Interviewer: Which surface does this nanobody cover? The target is a type II secretory pathway component from the Stutzerimonas stutzeri subgroup.

Target sequence: MTAAVERQAPATLHLQAIFRGAQSARAVLNGQSLRVGDTLADARVLAINTNSVLIERDGQQQTLRLVAPIITPSQVRP

Starting nanobody: QVQLQESGGGLVQAGGSLRLSCAASGSSFSRRSLGWYRQAPGKEREFVAAINSKGNTNYADSVKGRFTISRDNAKNTVYLQMNSLKPEDTAVYYCAVLGPRPGDDNYWGQGTQVTVSS

The two are predicted to dock like this:
């Protein structure tokens, strides 16, 4: 019982796609299609934007982004 | 099955305040996350604020420090206190009752117009 308080390592959520209909949007997280308000694992979708999804997990906001281009100018190893 | 009744919208001068209310009938809010969203003409509906069943709140960056979401579970009501209003806050504001589980329906209000004049 007490071990459950440590919270299992949460499943990593991957934003795979965003589909926009005329009147609704859906986001695919870990293979599941979700609307605003839906939950997956312990995360709730709060917003579905053009290239990102805002989720709430444990009272904290997190932004998930669609896979970005692999070119990143900020990779510096001084 | 949840019916939402929004109130508190209107015309207000920049810098002013409004308090939106949204009361539900048909079932209890107490185990649900509640939210406010808004849609300005020509723009997508955007997130404003949410409060979960534990009372934790989340806000869009554009409204942090100016807006406060709260809930009164005994009255099945969610509130949005909007201070320091700007013309950019002009929109139709929608309350939402979010399902407790994946696949549950979410319920949306019909919206209330907030217009902030400069």
């Amino acid at each position: 019982m007490t071990a459950a308080v440590e919270r299992q390592a949460p499943a990593t959520l991957h934003l795979q796609a965003i589909f926009r209909g005329a009147q609704s949007a859906r986001a695919v997280l870990n293979g599941q299609s979700l609307r605003v308000g839906d939950t997956l694992a312990d995360a709730r979708v709060l917003a579905i934007n053009t290239n990102s999804v805002l989720i709430e997990r444990d009272g904290q906001q997190q932004t998930l982004r669609l896979v970005a281009p692999i070119i990143t100018p900020s990779q510096v190893r001084p | 099955q949840v019916q939402l009744q929004e109130s508190g919208g209107g015309l207000v001068q920049a810098g002013g305040s409004l308090r939106l209310s949204c009361a539900a009938s048909g079932s209890s809010f107490s185990r649900r996350s509640l939210g406010w969203y808004r849609q300005a003409p020509g723009k997508e509906r955007e997130f404003v604020a949410a409060i979960n069943s534990k009372g934790n709140t989340n806000y869009a960056d554009s409204v942090k420090g100016r807006f406060t979401i709260s809930r009164d579970n005994a009255k099945n009501t969610v509130y949005l206190q909007m201070n320091s209003l700007k013309p950019e806050d002009t929109a139709v504001y929608y309350c939402a009752v979010l399902g407790p589980r994946p696949g549950d329906d979410n319920y949306w209000g019909q919206g209330t117009q907030v217009t902030v004049s400069s």

Designer: It covers strands and loops mixing charged and hydrophobic side chains. The nanobody's framework packs on target Val36, Leu46, Ala47 and Leu54 and forms a salt bridge with Arg20, while its CDR loops reach Arg44 and Glu56. Numbering is sequential along each chain, not an antibody scheme. Every structure and outcome here is computed, not measured.

Interviewer: The mutations are all in the nanobody. Pro100 in CDR3 grazes target Thr39 and Arg44. Is Pro100→Ala a gain-of-binding design?

Designer: No, predicted binding is neutral. Alanine still brushes Arg44, so the ring probably contributes little.

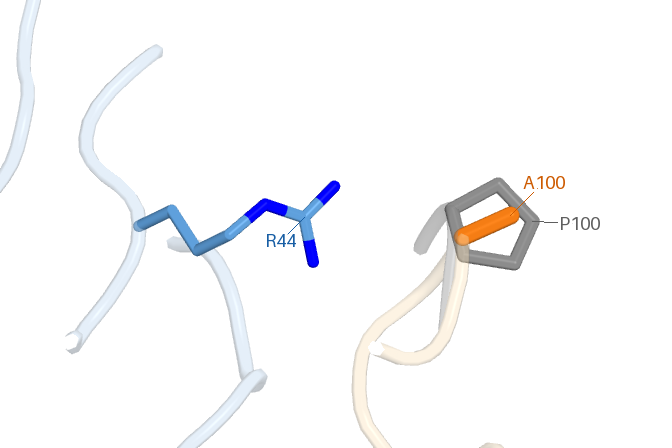
Pro100→Ala near Arg44, with the old side chain gray, the new one orange and target residues blue. Dashes in these pictures mark polar contacts in a single prediction; the text counts only contacts that most of the models share.

Interviewer: Asn52 in CDR2 hydrogen-bonds to target Glu56. What's the likely effect of Asn52→Gly?

Designer: A predicted loss, with no reliable pose. Glycine presumably gives up that bond and offers nothing in return.

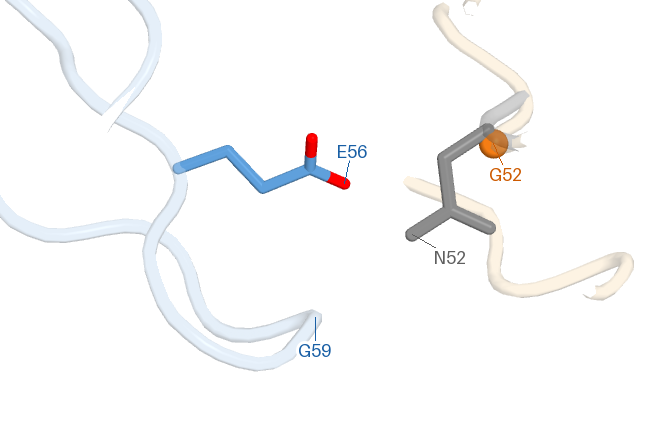
Asn52→Gly overlaid on the earlier pose, near target Glu56 and Gly59.

Interviewer: Asn58 in CDR2 bonds to target Glu56 and packs on Gln61. In CDR3, Gly99's backbone bonds to Arg44, and Pro102 rests on Thr39. Do Asn58→Leu, Gly99→Ile and Pro102→Tyr together damage the interface?

Designer: Yes, predicted binding suffers badly. The placement is uncertain, and no single mutation can be blamed from this design.

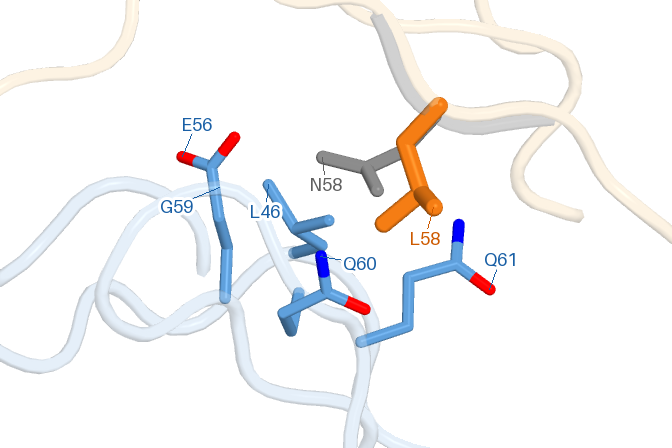
Asn58→Leu overlaid on the earlier pose, near target Leu46, Glu56 and Gln61.

Interviewer: In CDR3, Leu98 lies against target Gly37 and Arg44, Arg101 grazes Thr39, and Asp105 has no steady contact. Do Leu98→Tyr, Arg101→Pro and Asp105→Gly gain binding?

Designer: No, the prediction is about level. The pose shifts, with Tyr98 packing on Arg44 and Leu46 and bonding to Leu46's backbone. New hydrogen bonds elsewhere seem to offset lost packing.

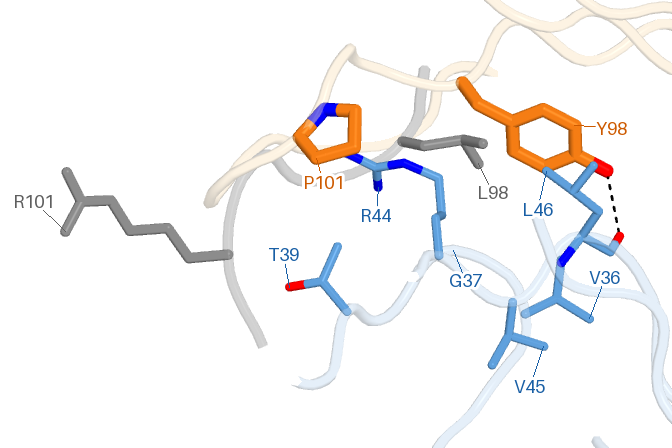
Leu98→Tyr and Arg101→Pro near target Thr39, Arg44 and Leu46.

Interviewer: Nanobody Ser33, in CDR1, packs against and hydrogen-bonds to target Arg44. What should we expect from Ser33→Gln?

Designer: Weaker predicted binding. Without a dependable pose, the contacts don't explain why.

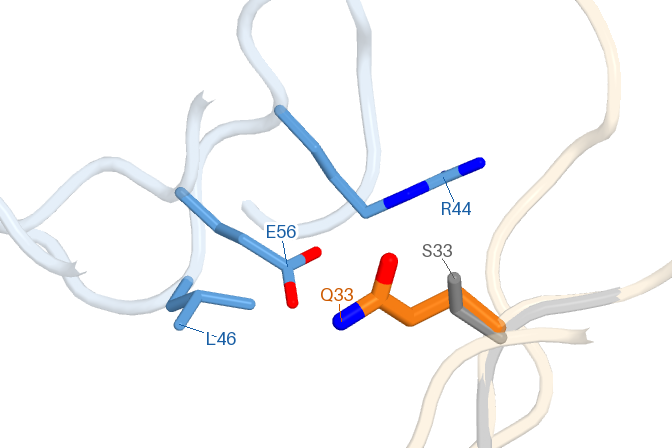
Ser33→Gln overlaid on the earlier pose, near target Arg44, Leu46 and Glu56.

Interviewer: Does Asn58→Leu alone hurt, given asparagine's contacts with target Glu56 and Gln61?

Designer: Yes, predicted binding falls sharply, and no pose is trustworthy. Leucine probably forfeits the Glu56 bond without enough packing to compensate. This mutation alone could account for the earlier triple's loss.

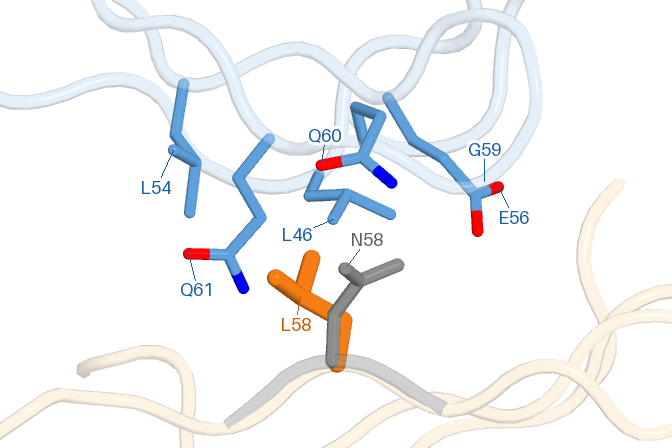
Asn58→Leu overlaid on the earlier pose, near target Leu46, Leu54, Glu56 and Gln61.

Interviewer: Back at the serine bonded to target Arg44, is Ser33→Pro a gain?

Designer: No, it's neutral in the prediction. Proline keeps the Arg44 packing, though nanobody Pro102 leaves Thr39. The serine's hydrogen bond looks dispensable.

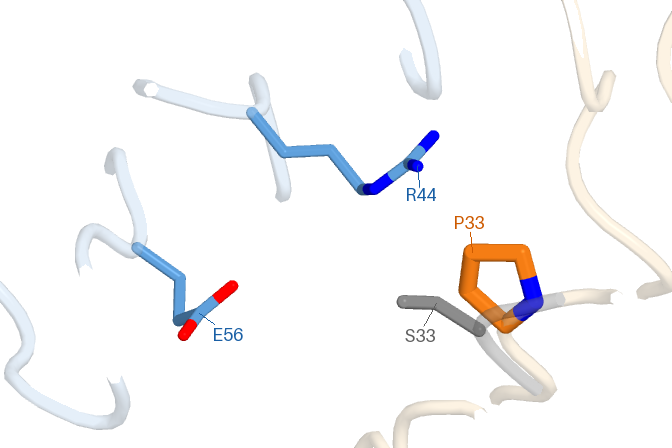
Ser33→Pro near target Arg44 and Glu56.

Interviewer: Asn56 in CDR2 rests on target Gly59. What's the likely effect of Asn56→Glu?

Designer: A loss in predicted binding, with the pose unresolved. The new negative charge may be repelled by target Glu56 and Asp58.

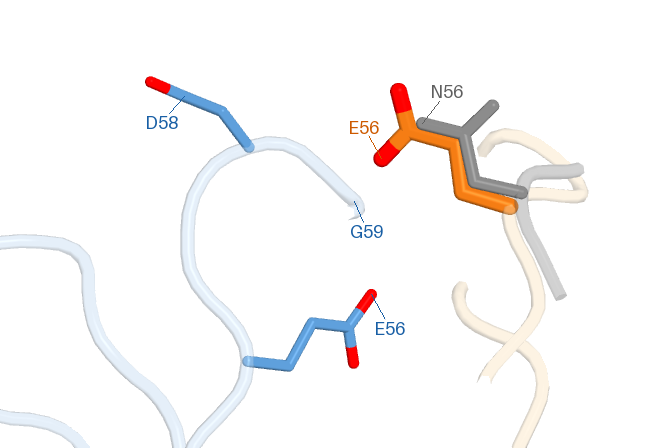
Asn56→Glu near target Glu56, Asp58 and Gly59.

Interviewer: Tyr59 in CDR2 brushes target Gln61, Gly99 bonds to Arg44, and Gly103 in CDR3 skims Arg35 and Asp38. Do Tyr59→Asp, Gly99→Pro and Gly103→Arg harm the interface?

Designer: Yes, severely, by the prediction, and no clear pose emerges. Replacing two glycines might restrict the loop, but the effects can't be separated.

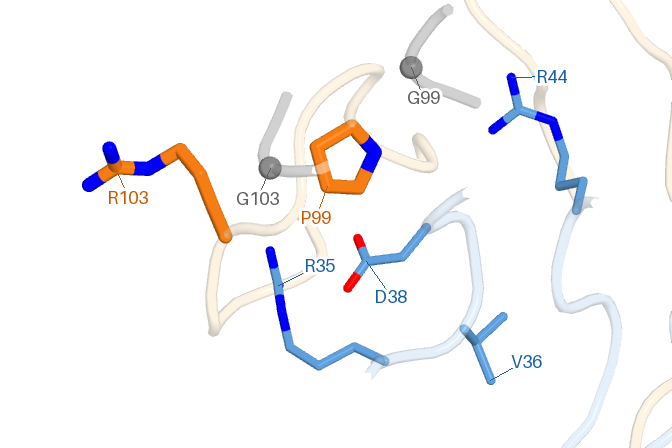
Gly99→Pro and Gly103→Arg near target Arg35, Asp38 and Arg44.

Interviewer: Would Leu98→Ala, at the leucine against target Gly37 and Arg44, count as a gain?

Designer: No, it's a large predicted loss, without a credible pose. Since tyrosine is tolerated in a combination, this position probably needs bulk.

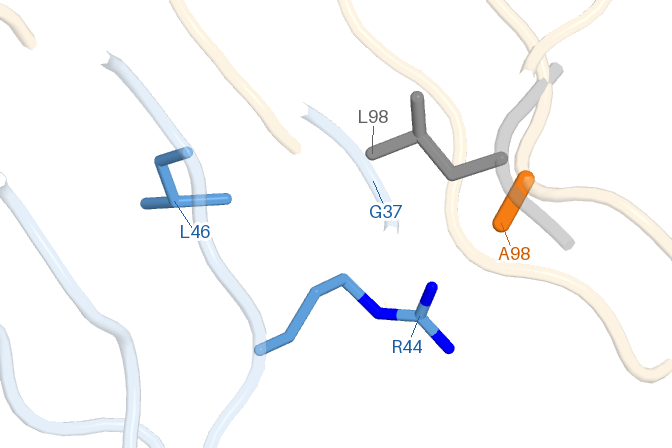
Leu98→Ala overlaid on the earlier pose, near target Gly37, Arg44 and Leu46.

Interviewer: Asn106 in CDR3 bonds to target Val36's backbone. What does Asn106→Asp do?

Designer: Expected binding drops steeply, and the placement is uncertain. Asparagine's amide can donate a hydrogen bond to a backbone carbonyl and aspartate cannot, which may be why.

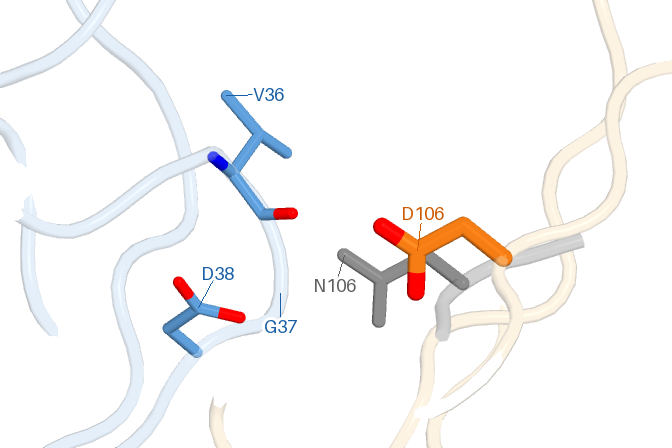
Asn106→Asp near target Val36, Gly37 and Asp38.

Interviewer: Nanobody Ser33 and Leu98 both contact target Arg44, and Pro100 grazes it. Are Ser33→Ala, Leu98→Lys and Pro100→Phe damaging?

Designer: Yes, predicted binding suffers heavily, with no settled pose. Lysine beside the positive Arg44 is a suspect, though it isn't isolated.

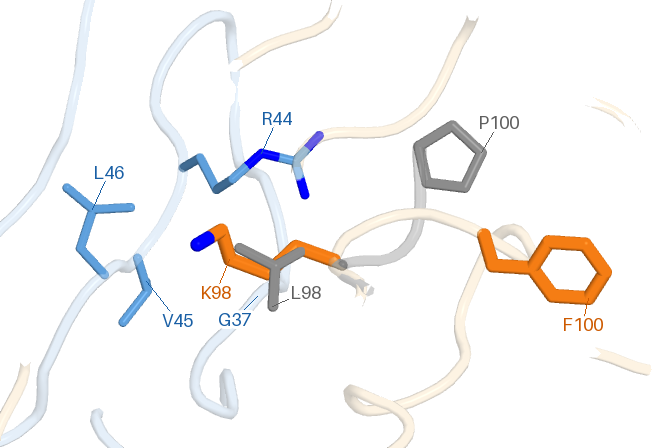
Leu98→Lys and Pro100→Phe overlaid on the earlier pose, near target Gly37, Arg44 and Leu46.

Interviewer: Nanobody Ser33 and Gly99 bond to target Arg44, and Asn52 to Glu56. Do Ser33→Tyr, Asn52→Lys and Gly99→Glu improve binding?

Designer: No, they're predicted to weaken it greatly. There's no reliable pose, and simply offering opposite charges to Glu56 and Arg44 doesn't seem enough.

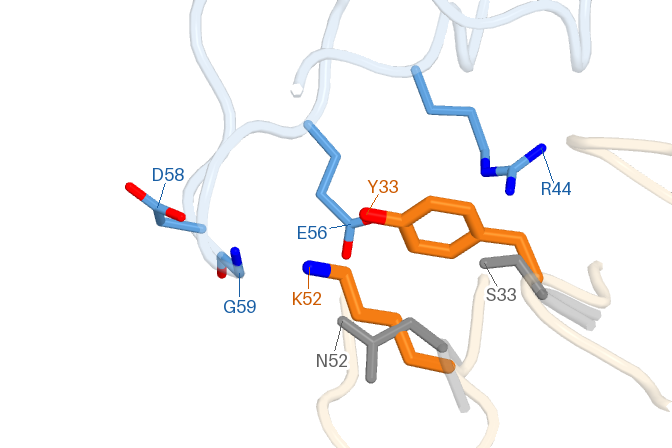
Ser33→Tyr and Asn52→Lys overlaid on the earlier pose, near target Arg44, Glu56 and Asp58.

Interviewer: The running best is still the start, with Ser33 on target Arg44, Asn58 on Glu56 and Gln61, and Tyr59 brushing Gln61. What's the likely effect of Ser33→Met, Asn58→Phe and Tyr59→Trp?

Designer: A large predicted gain, making this the running best. Met33 packs on Leu46 and Glu56. Phe58 spreads across Leu46, Glu56, Gly59, Gln60 and Gln61, and Trp59's backbone bonds to Gln61. Nanobody Asn52 and Gly99 lose their hydrogen bonds, and Leu98 leaves Gly37. Broader packing seems to outweigh that, with a flat ring perhaps covering what leucine can't, but the three mutations share the credit.

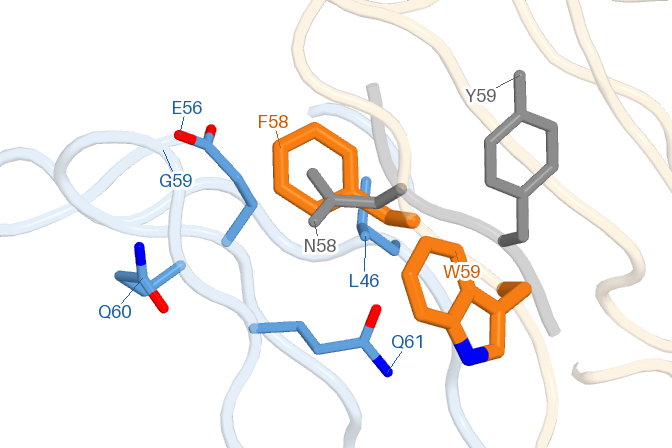
Asn58→Phe and Tyr59→Trp near target Leu46, Glu56, Gly59, Gln60 and Gln61.

Interviewer: Pro100 now has no steady contact. Does Pro100→Tyr disrupt the interface?

Designer: No, predicted binding holds, and the running best stays. Nanobody Gly99 regains its Arg44 bond, but tyrosine only grazes Arg44, so the position looks peripheral.

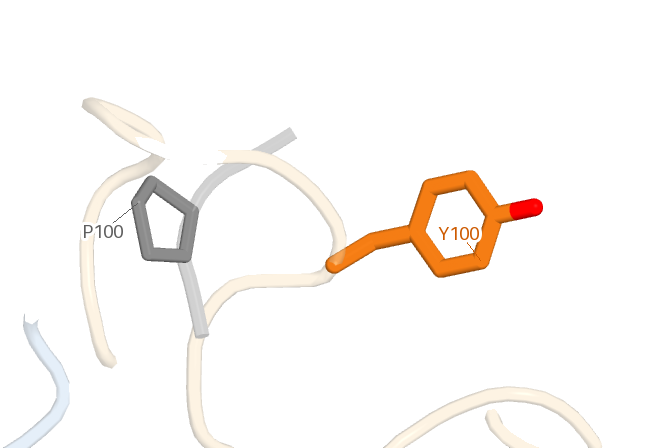
Pro100→Tyr with the old nanobody overlaid on the new pose, and no target residue close enough to draw.

Interviewer: Asn52 now skims target Glu56 and Gly59, Phe58 covers the patch around Leu46 and Gln61, and Gly99 skims Gly37 and Arg44. Are Asn52→Ile, Phe58→Val and Gly99→Ala a gain?

Designer: No, a major predicted loss, with the pose in doubt. Valine is probably too small for the ring's patch, though the other mutations may contribute.

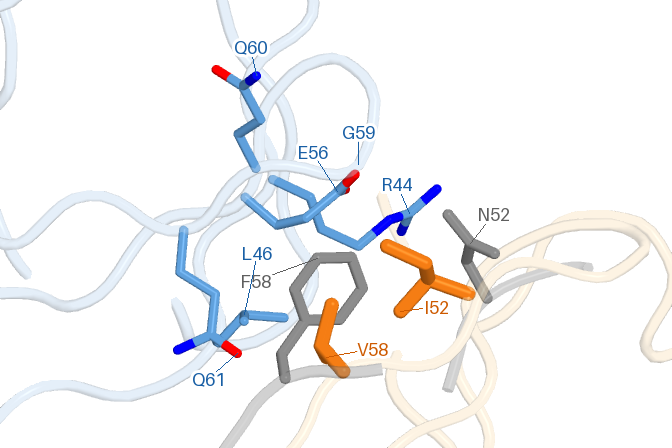
Phe58→Val and Asn52→Ile near target Leu46, Glu56 and Gln61.

Interviewer: With Phe58 on that patch, Trp59 bonded to target Gln61 and Pro100 free, what follows from Phe58→Asn, Trp59→Tyr and Pro100→Arg?

Designer: Much weaker predicted binding. Asn58 packs only on Leu46 and Gln61, Tyr59 has no steady contact, and Arg100 grazes Arg44. The original contacts of nanobody Asn52, Leu98 and Gly99 return without rescuing it. Met33 remains, so the Phe58 and Trp59 pair probably matters, although Arg100 clouds the comparison.

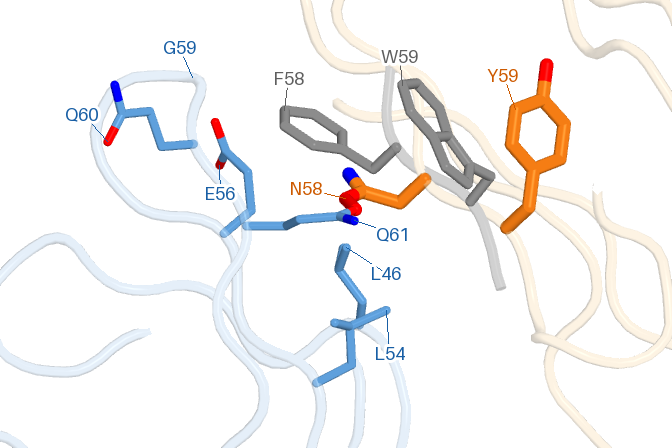
Phe58→Asn and Trp59→Tyr near target Leu46, Glu56 and Gln61.

Interviewer: Pro102 has no steady contact in the running best. Does Pro102→Tyr damage the interface?

Designer: No, it's predicted to benefit binding, and this becomes the running best. Tyrosine packs on target Gln32, Leu34 and Asp38 and bonds to the backbone of target Ser33. Nanobody Leu98 regains Gly37, while the backbones of Gly99 and Gly103 bond to Arg44 and Asp38. The ring appears to anchor CDR3 on additional surface, a benefit the early triple containing it doesn't reveal.

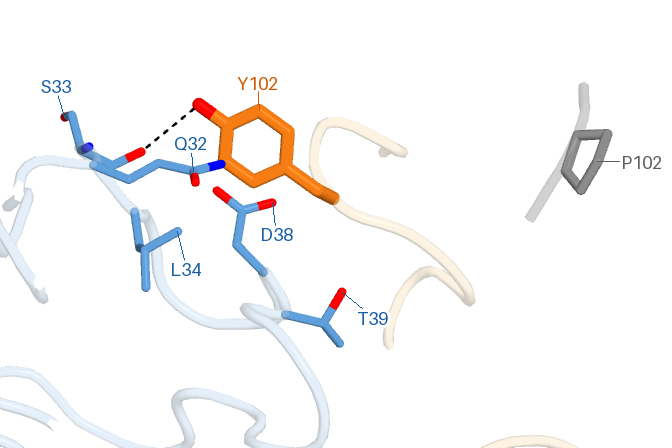
Pro102→Tyr near target Gln32, Ser33, Leu34 and Asp38, with the old nanobody overlaid on the new pose.

Interviewer: With Gly99's backbone bonded to target Arg44 again, is Gly99→Gln a gain-of-binding design?

Designer: No, it loses predicted binding. Glutamine only brushes Gly37 and the Arg44 bond disappears, while a new salt bridge from nanobody Asp105 to Arg35 fails to compensate. Glycine may permit a loop shape that a side chain disturbs.

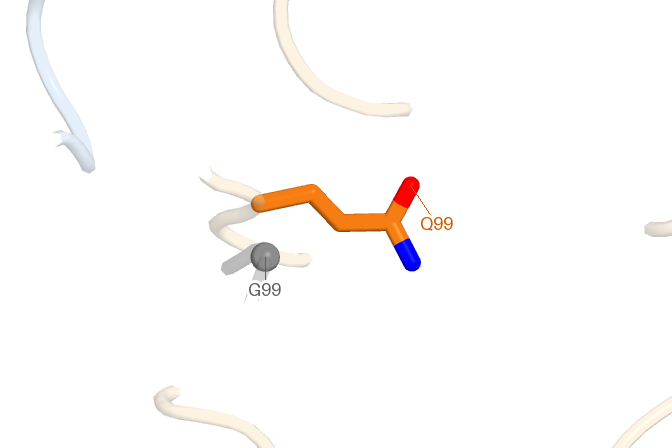
Gly99→Gln, with no target residue close enough to draw.

Interviewer: Which design is best overall?

Designer: The one carrying Ser33→Met, Asn58→Phe, Tyr59→Trp and Pro102→Tyr. It has a confidently modelled interface and is predicted to bind far better than the start.

Final nanobody: QVQLQESGGGLVQAGGSLRLSCAASGSSFSRRMLGWYRQAPGKEREFVAAINSKGNTFWADSVKGRFTISRDNAKNTVYLQMNSLKPEDTAVYYCAVLGPRYGDDNYWGQGTQVTVSS

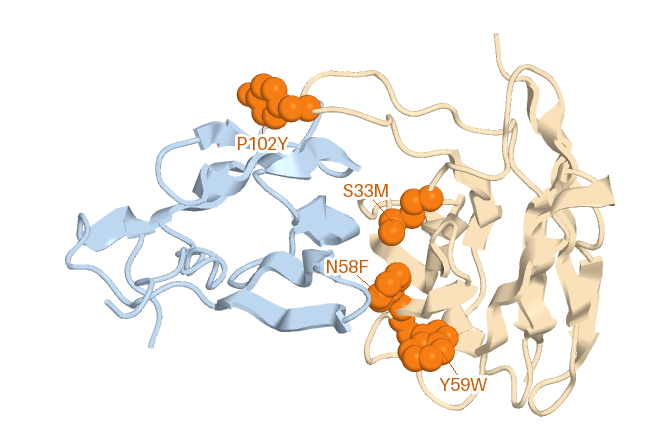
The final complex, with the target pale blue, the nanobody pale orange and the changed side chains as orange spheres.

Interviewer: What does this target want from a binder?

Designer: The predictions favor aromatic packing on two patches. Nanobody Phe58, together with Met33 and Trp59, covers the area around target Leu46, Glu56 and Gln61, while Tyr102 reaches Gln32, Leu34 and Asp38. They also favor bulk at nanobody position 98, glycine at 99 and an amide at 106 for the target's backbone. Framework Tyr37, Glu44 and Phe47 keep their contacts, though their importance is untested, and position 100 tolerates both alanine and tyrosine. The nanobody changes to avoid are leucine at 58, alanine at 98, negative charge at 56 or 106 and, at least in the starting design, glutamine at 33 or glycine at 52.